# Side-chain swaps in a nanobody against a PepSY-like protein

The target is a PepSY-like domain-containing protein from Alistipes putredinis.

Target sequence: MKGAVAPQELPGEARSFIAQHYPEENPVLVIKTLDELAVTYKVVFADGTQVKFRRNGMWREIKSRSRAVPSAVVPAQIADYVARNFPGTFLVGIEHTCREWEVKLNNTIELTFDDKRFALKEYDD

Starting nanobody, numbered sequentially along the chain: QVQLVETGGGLVQAGGSLRLSCAASGNDFSDYTMGWFRQAPGKQRELVAAISSRGNPAYADSVKGRFTISRDNTKGSVYLQMNSLKPEDTAVYYCAAAERRMSPKSADYWGRGTQVTVSS

Folding the sequences together gives this model.
């Protein structure tokens, strides 16, 4: 089940995240999804940037069409890898699961790193 | 029938070089991502280097600057030039091919592996 909800229904941590990293930007759409035992929220901004939050309000996934994801959400090990291996690029997407980090670059390359050591696990060009 | 066959493994002293080759047969791999993985005893198989069908390489941090992946689509071959070898590079090295994502779960074809041993 999913449906549009008011931004005020977002968990406090999600509202704080938006205020910190997308200041003075108002969501154009907030979708609440209830799937089996999980509640998630998807926030959409005017430029098409999407942020997914877990039930507890912690971010899970950020996808943008053309702007960089907030630098604060990118582990230093991943930022350093991208700077060394793909100079002149920046992240337009990032997702953190319990086991992996997945990133998408502005040149369409996708990379997956393991959560603990940040070893490169997956490459898609 | 598709096959990937690795050659060029062996024993080498630290600081030395080896060149691995992967001969691909039974299919046209020019649209595939090609890659090298390695597995040391007691460790998980890890991606060492990959090269996309567009020719863009990606490397594990542990080998960046020392290893170079390349491909020759006319011969159906993929190479891994390994320089400045260290004892921690000791592993079985595997060639792999994937239509899209290169990973242990998504690779479509695997070679049987070639042993690389780096002595101190």
């Amino acid at each position: 089940m999913k449906g549009a909800v008011a931004p005020q229904e977002l968990p406090g941590e999600a509202r704080s995240f938006i205020a910190q990293h997308y200041p003075e930007e108002n969501p154009v759409l907030v979708i609440k999804t209830l799937d089996e035992l999980a509640v998630t929220y998807k926030v959409v901004f005017a430029d098409g940037t999407q942020v997914k939050f877990r039930r507890n309000g912690m971010w899970r996934e950020i996808k943008s069409r053309s702007r960089a994801v907030p630098s604060a959400v990118v582990p230093a090990q991943i930022a350093d890898y991208v700077a060394r291996n793909f100079p002149g690029t920046f992240l337009v997407g990032i997702e953190h699961t319990c086991r992996e980090w997945e990133v998408k670059l502005n040149n369409t390359i996708e990379l997956t790193f393991d959560d603990k050591r940040f070893a490169l696990k997956e490459y898609d060009d | 029938q598709v096959q990937l066959v690795e050659t060029g493994g062996g024993l080498v002293q630290a600081g030395g070089s080896l060149r691995l080759s992967c001969a691909a047969s039974g299919n046209d791999f020019s649209d595939y991502t090609m890659g090298w993985f390695r597995q040391a005893p007691g460790k998980q198989r890890e991606l060492v280097a990959a090269i996309s069908s567009r020719g863009n390489p990606a490397y594990a941090d542990s080998v960046k600057g020392r290893f170079t992946i390349s491909r020759d689509n006319t011969k159906g071959s993929v190479y891994l030039q390994m320089n400045s070898l260290k004892p921690e590079d000791t592993a079985v090295y595997y060639c792999a091919a994937a239509e899209r994502r290169m990973s242990p779960k998504s690779a479509d074809y695997w070679g049987r592996g070639t042993q690389v041993t780096v002595s101190s």

Every structure and outcome here reflects a computed view of the interface, and none comes from a laboratory measurement.

## A58W

What happens when a small alanine in the nanobody's CDR2 becomes tryptophan? A58W is predicted to destabilize the complex relative to the working design, the best so far and at this point the starting sequence. A methyl group gives way to a bulky double ring, but neither version docks reliably, so no contact can be blamed. A58 stays.

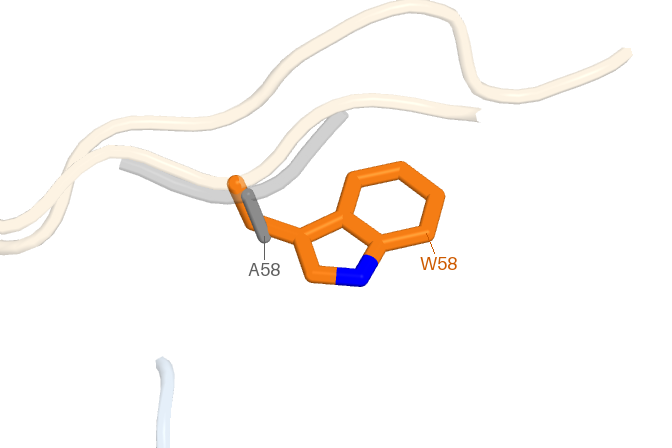
A58W, with the old binder laid onto the new pose, the old side chain gray and the new one orange; target residues, otherwise blue, are too distant to appear. The close-ups each come from a single predicted structure, whose polar contacts are dashed; the text goes by what most predictions agree on, which may be fewer bonds.

## S52Y

How does an aromatic ring fare elsewhere in CDR2? S52Y is predicted to destabilize the complex and is dropped. Tyrosine keeps a hydroxyl but holds it much farther from the backbone. Size may be the problem, though both poses are uncertain.

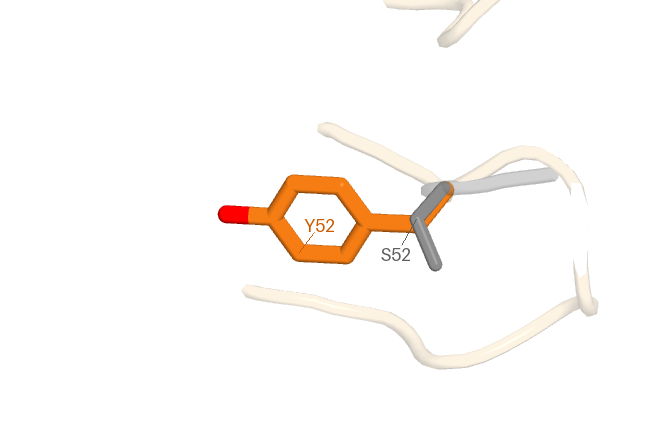
S52Y, with the old binder overlaid on the new pose and no target residue within range.

## A58M

Does a flexible side chain suit CDR2 position 58? The prediction for A58M is a destabilized complex, so alanine remains. Methionine can bend where tryptophan cannot, yet both lose. This hints at limited room, although there is no dependable pose to confirm it.

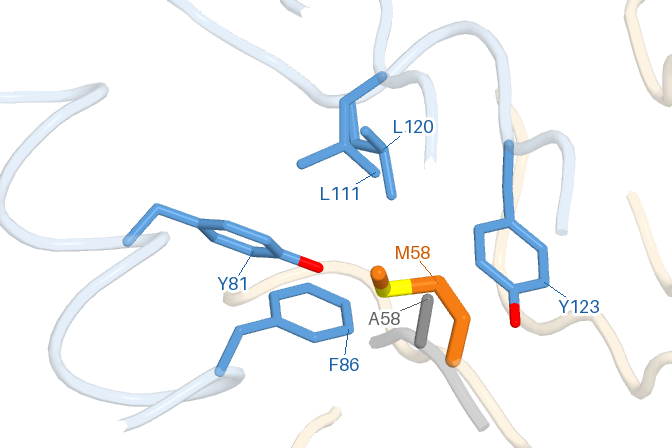
A58M with target residues Y81, F86, L111, L120 and Y123.

## R54T

What if a long, charged CDR2 residue becomes short and neutral? R54T is expected to destabilize the complex, and R54 is kept. Threonine gives up both reach and positive charge, and the docking is too uncertain to say which matters.

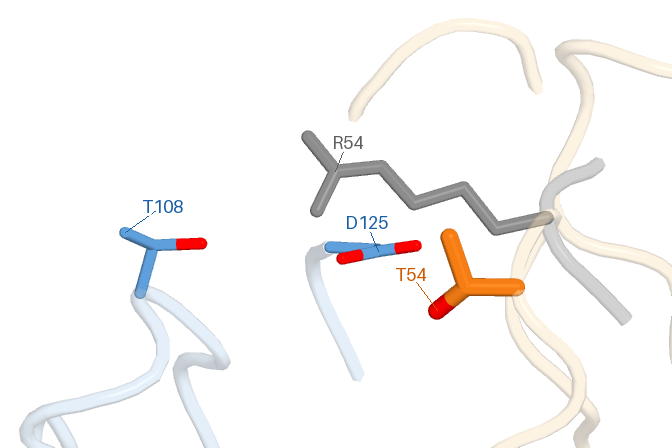
R54T beside target T108 and D125.

## S103E

What does an added negative charge do in CDR3? With S103E, the complex is predicted to be destabilized. Glutamate is also longer than serine, but with neither version settling on the target, contacts offer no explanation. Serine stays.

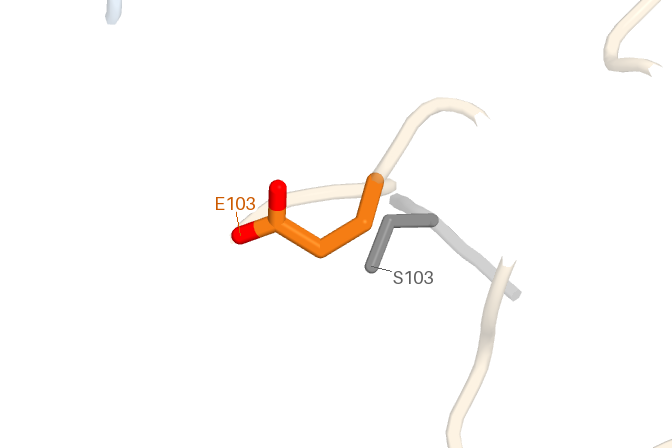
S103E, with the old binder placed on the new pose and no target residue near enough to draw.

## R101F

Can an aromatic ring stand in for a CDR3 arginine? R101F is predicted to destabilize the complex and is set aside. Phenylalanine offers a flat surface but lacks arginine's charge and hydrogen-bond donors. Their loss is a possible cause, with no trustworthy pose to check it against.

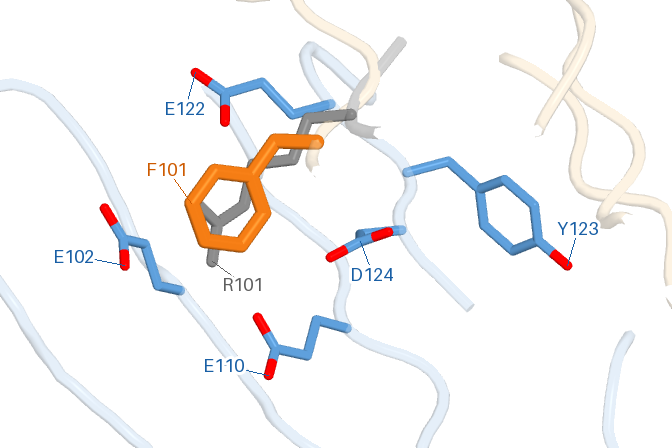
R101F with target E102, E110, E122, Y123 and D124.

## P57N

Does it matter if CDR2 loses its proline? P57N leaves the predicted stability about the same, and the working design keeps P57. Asparagine frees the backbone and adds a polar amide, but the nanobody's placement remains unresolved.

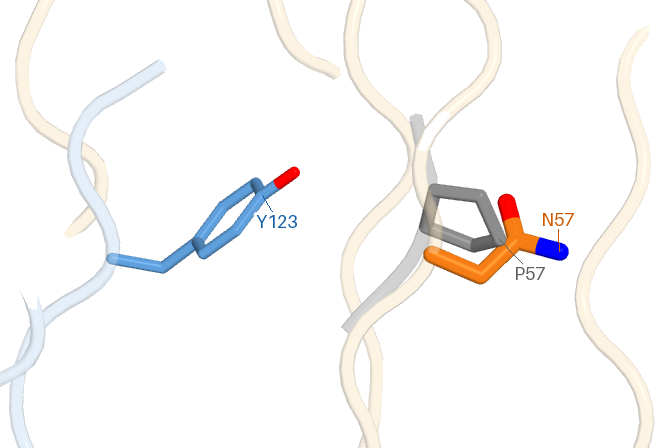
P57N near target Y123.

## A58G

What about removing the side chain at CDR2 position 58? A58G is modelled as destabilizing the complex, still without a reliable pose. Alanine now outperforms both larger and smaller replacements and stays. Perhaps its methyl fills a small space, or restrains a backbone that glycine would loosen.

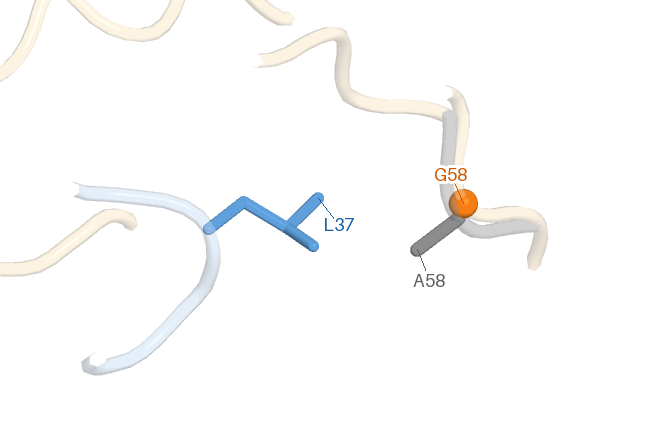
A58G and target L37, with the old binder laid onto the new pose.

## A50D

How is a carboxylate received at the start of CDR2? This round's swap, A50D, is predicted to destabilize the complex and is discarded. Aspartate is costly to shield from water unless it finds a polar partner. That could apply here, but the uncertain poses cannot show it.

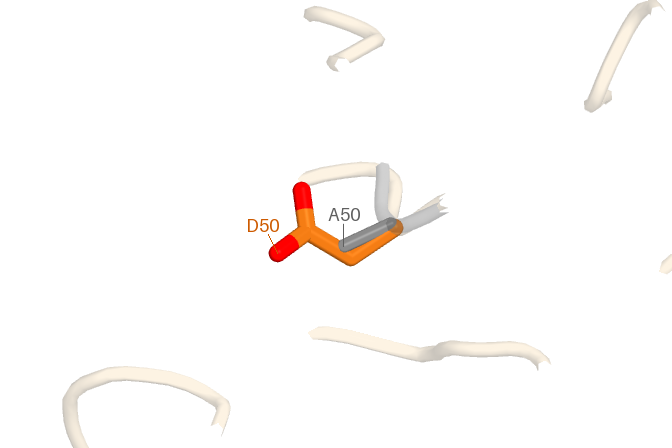
A50D, with the old binder superimposed on the new pose and no target residue close by.

## R101N

Would a neutral, polar residue serve at CDR3 position 101? R101N is expected to destabilize the complex, so arginine stays. Asparagine can form hydrogen bonds, yet it loses as phenylalanine does. Both remove a positive charge, a tentative explanation while the docking is unsettled.

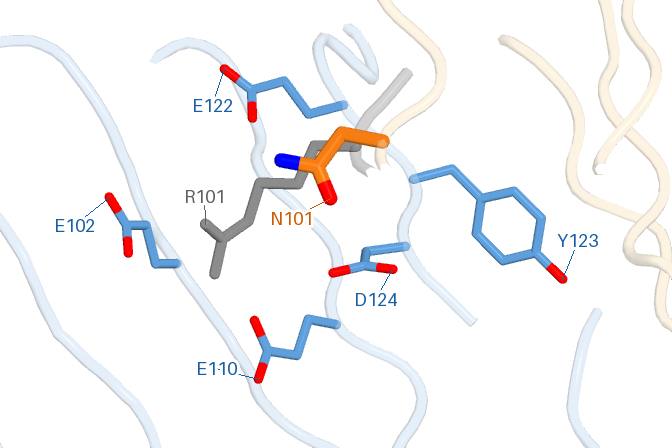
R101N with target E102, E110 and E122 through D124.

## T33I

What follows when a CDR1 threonine becomes fully nonpolar? Predicted destabilization of the complex rules out T33I. Isoleucine preserves the branched shape while trading the hydroxyl for more hydrocarbon. Neither version has a dependable pose, so the cause is unclear.

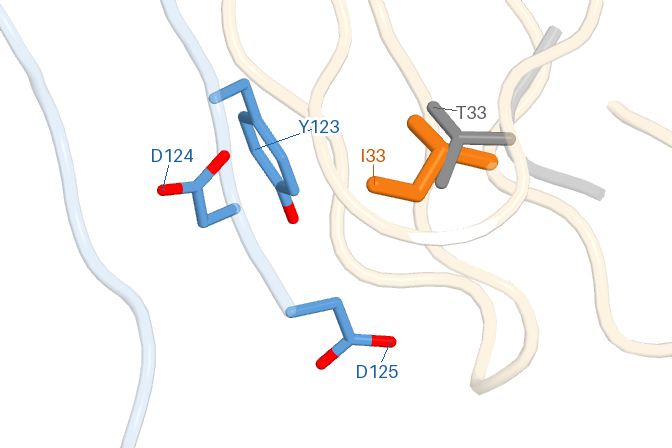
T33I alongside target Y123, D124 and D125.

## E99L

What if a CDR3 acid gives way to a hydrophobic residue? E99L is predicted to stabilize the complex and enters the working design. The nanobody now has a pose that can be interpreted, but L99 makes no consistent contact with the target, so the benefit looks indirect. Leucine might favor a useful loop shape, or losing a negative charge might ease the approach to the target's acidic C-terminus.

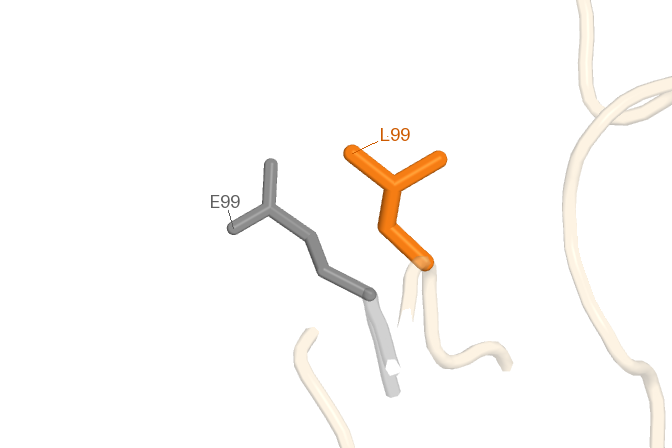
E99L, with no target residue close enough to be shown.

## R101K

Does the kind of positive side chain matter at CDR3 position 101? Added to E99L, R101K is predicted to stabilize the complex and is carried forward. Arginine lies against target E122 and forms a salt bridge with it, whereas lysine rests against target D124.

That shift alone does not explain the gain. Together with the losses for phenylalanine and asparagine in the starting design, it suggests that this acidic patch favors a positive charge, with lysine's smaller tip perhaps fitting more easily.

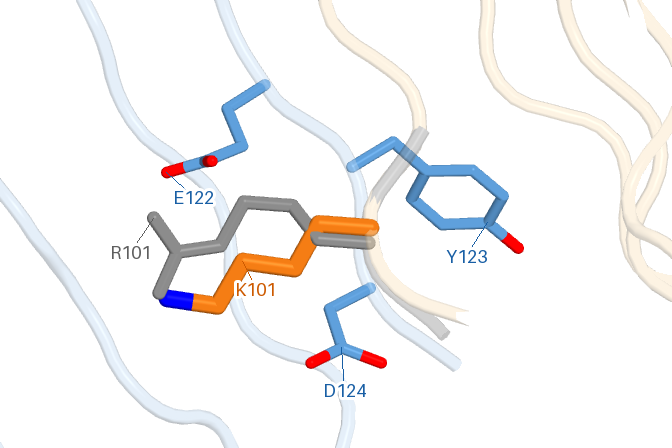
R101K next to target E122, Y123 and D124.

## S103A

Is the hydroxyl at CDR3 position 103 needed? S103A makes no appreciable difference to the predicted stability, and serine is retained. Both residues sit against target E122, so the hydroxyl seems to add little. This acidic neighbor might also explain the earlier loss with glutamate, which it would tend to repel.

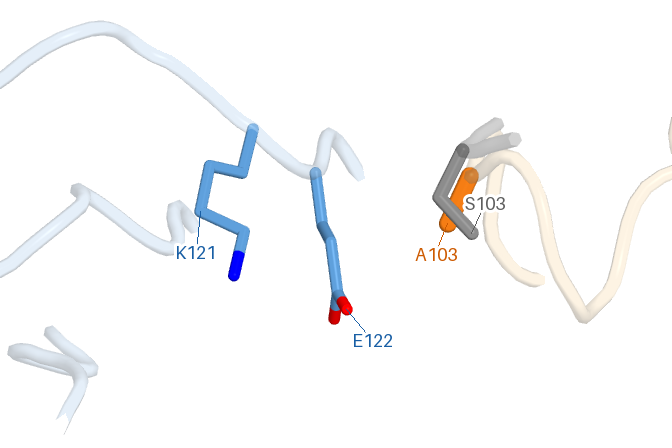
S103A beside target K121 and E122.

## P104E

What comes of replacing the CDR3 proline with an acid? The complex is predicted to be stabilized by P104E, which joins the working design. Proline and glutamate each only graze target K121, so direct contacts do not account for the result. Longer-range attraction to that lysine is plausible, as is a less constrained loop, but no salt bridge is seen.

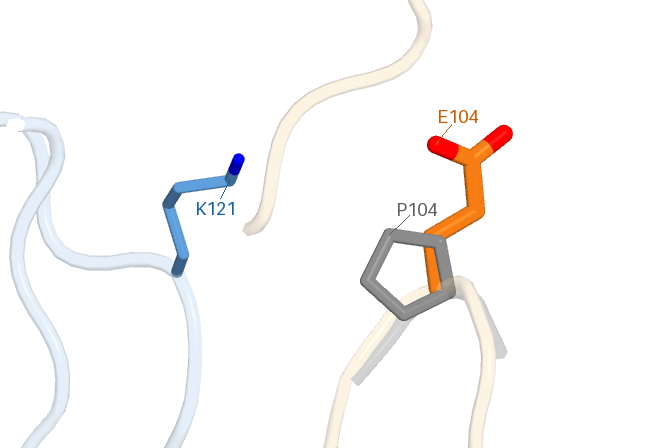
P104E with target K121.

## R54L

Can a hydrophobic side chain do the job at CDR2 position 54? R54L is predicted to destabilize the complex and is not kept. Arginine presses against target D125 and forms a salt bridge with it, while leucine hardly reaches that residue. Since threonine also loses here, the likely requirement is a long, positive side chain facing the target's acidic end.

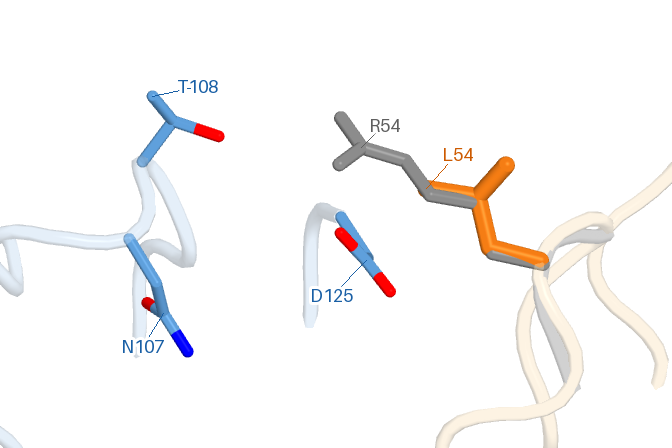
R54L with target N107, T108 and D125.

## S52R

What does another arginine in CDR2 bring? S52R is predicted to destabilize the complex severely, and serine stays. S52 nestles against target Y123 and D125 and hydrogen-bonds to D125; with arginine, the nanobody no longer docks reliably. Given the earlier loss with tyrosine, this site probably lacks room for a large residue, even one whose charge complements the target.

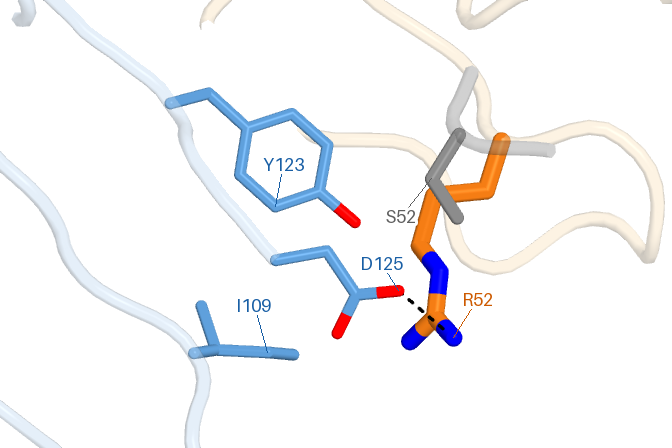
S52R with target I109, Y123 and D125.

## E99L+R101K+P104E

The best design overall carries E99L+R101K+P104E, all in CDR3. Together, these swaps are predicted to stabilize the complex greatly relative to the start, and the interface is modelled with moderate confidence.

Final nanobody: QVQLVETGGGLVQAGGSLRLSCAASGNDFSDYTMGWFRQAPGKQRELVAAISSRGNPAYADSVKGRFTISRDNTKGSVYLQMNSLKPEDTAVYYCAAALRKMSEKSADYWGRGTQVTVSS

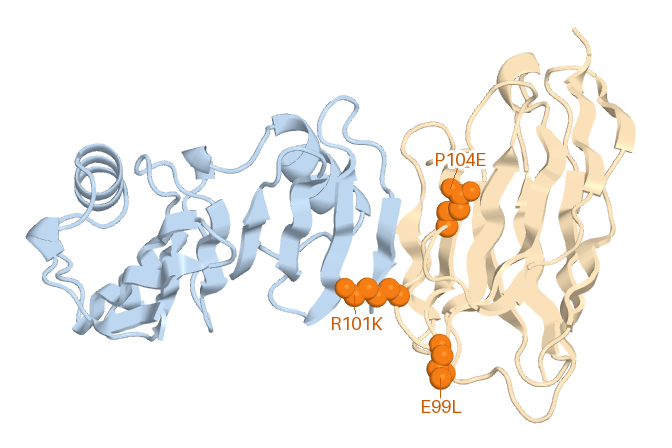
The whole final complex, with the target pale blue, the binder pale orange and the side chains changed by E99L+R101K+P104E as orange spheres.

## What this target wants from a binder

The predictions favor a binder that grips the target's last strand and acidic C-terminus. Target Y123 is central: the nanobody's A50, S52 and A58 lie against it, while N56 and M102 form hydrogen bonds with it that involve backbone atoms. Small residues are favored here, with alanine at binder positions 50 and 58 and serine at 52.

The neighboring acids favor hydrogen-bond donors and positive charges. Target D125 takes hydrogen bonds from binder S52 and N56 and a salt bridge from R54. In the final model, binder K101 forms a salt bridge with target E122 as well as touching D124, and serine or alanine serves about equally at binder position 103. Farther out, framework L47 meets target L120, binder Y59 makes a backbone hydrogen bond to target Y81, and framework K64 hydrogen-bonds to target N85.

The predictions also favor leucine at binder position 99 and glutamate at 104, despite little or no direct contact. They argue against bulk at 52 or 58, glycine at 58, an acid at 50 or 103, isoleucine at 33, and losing the positive charge at 54 or 101.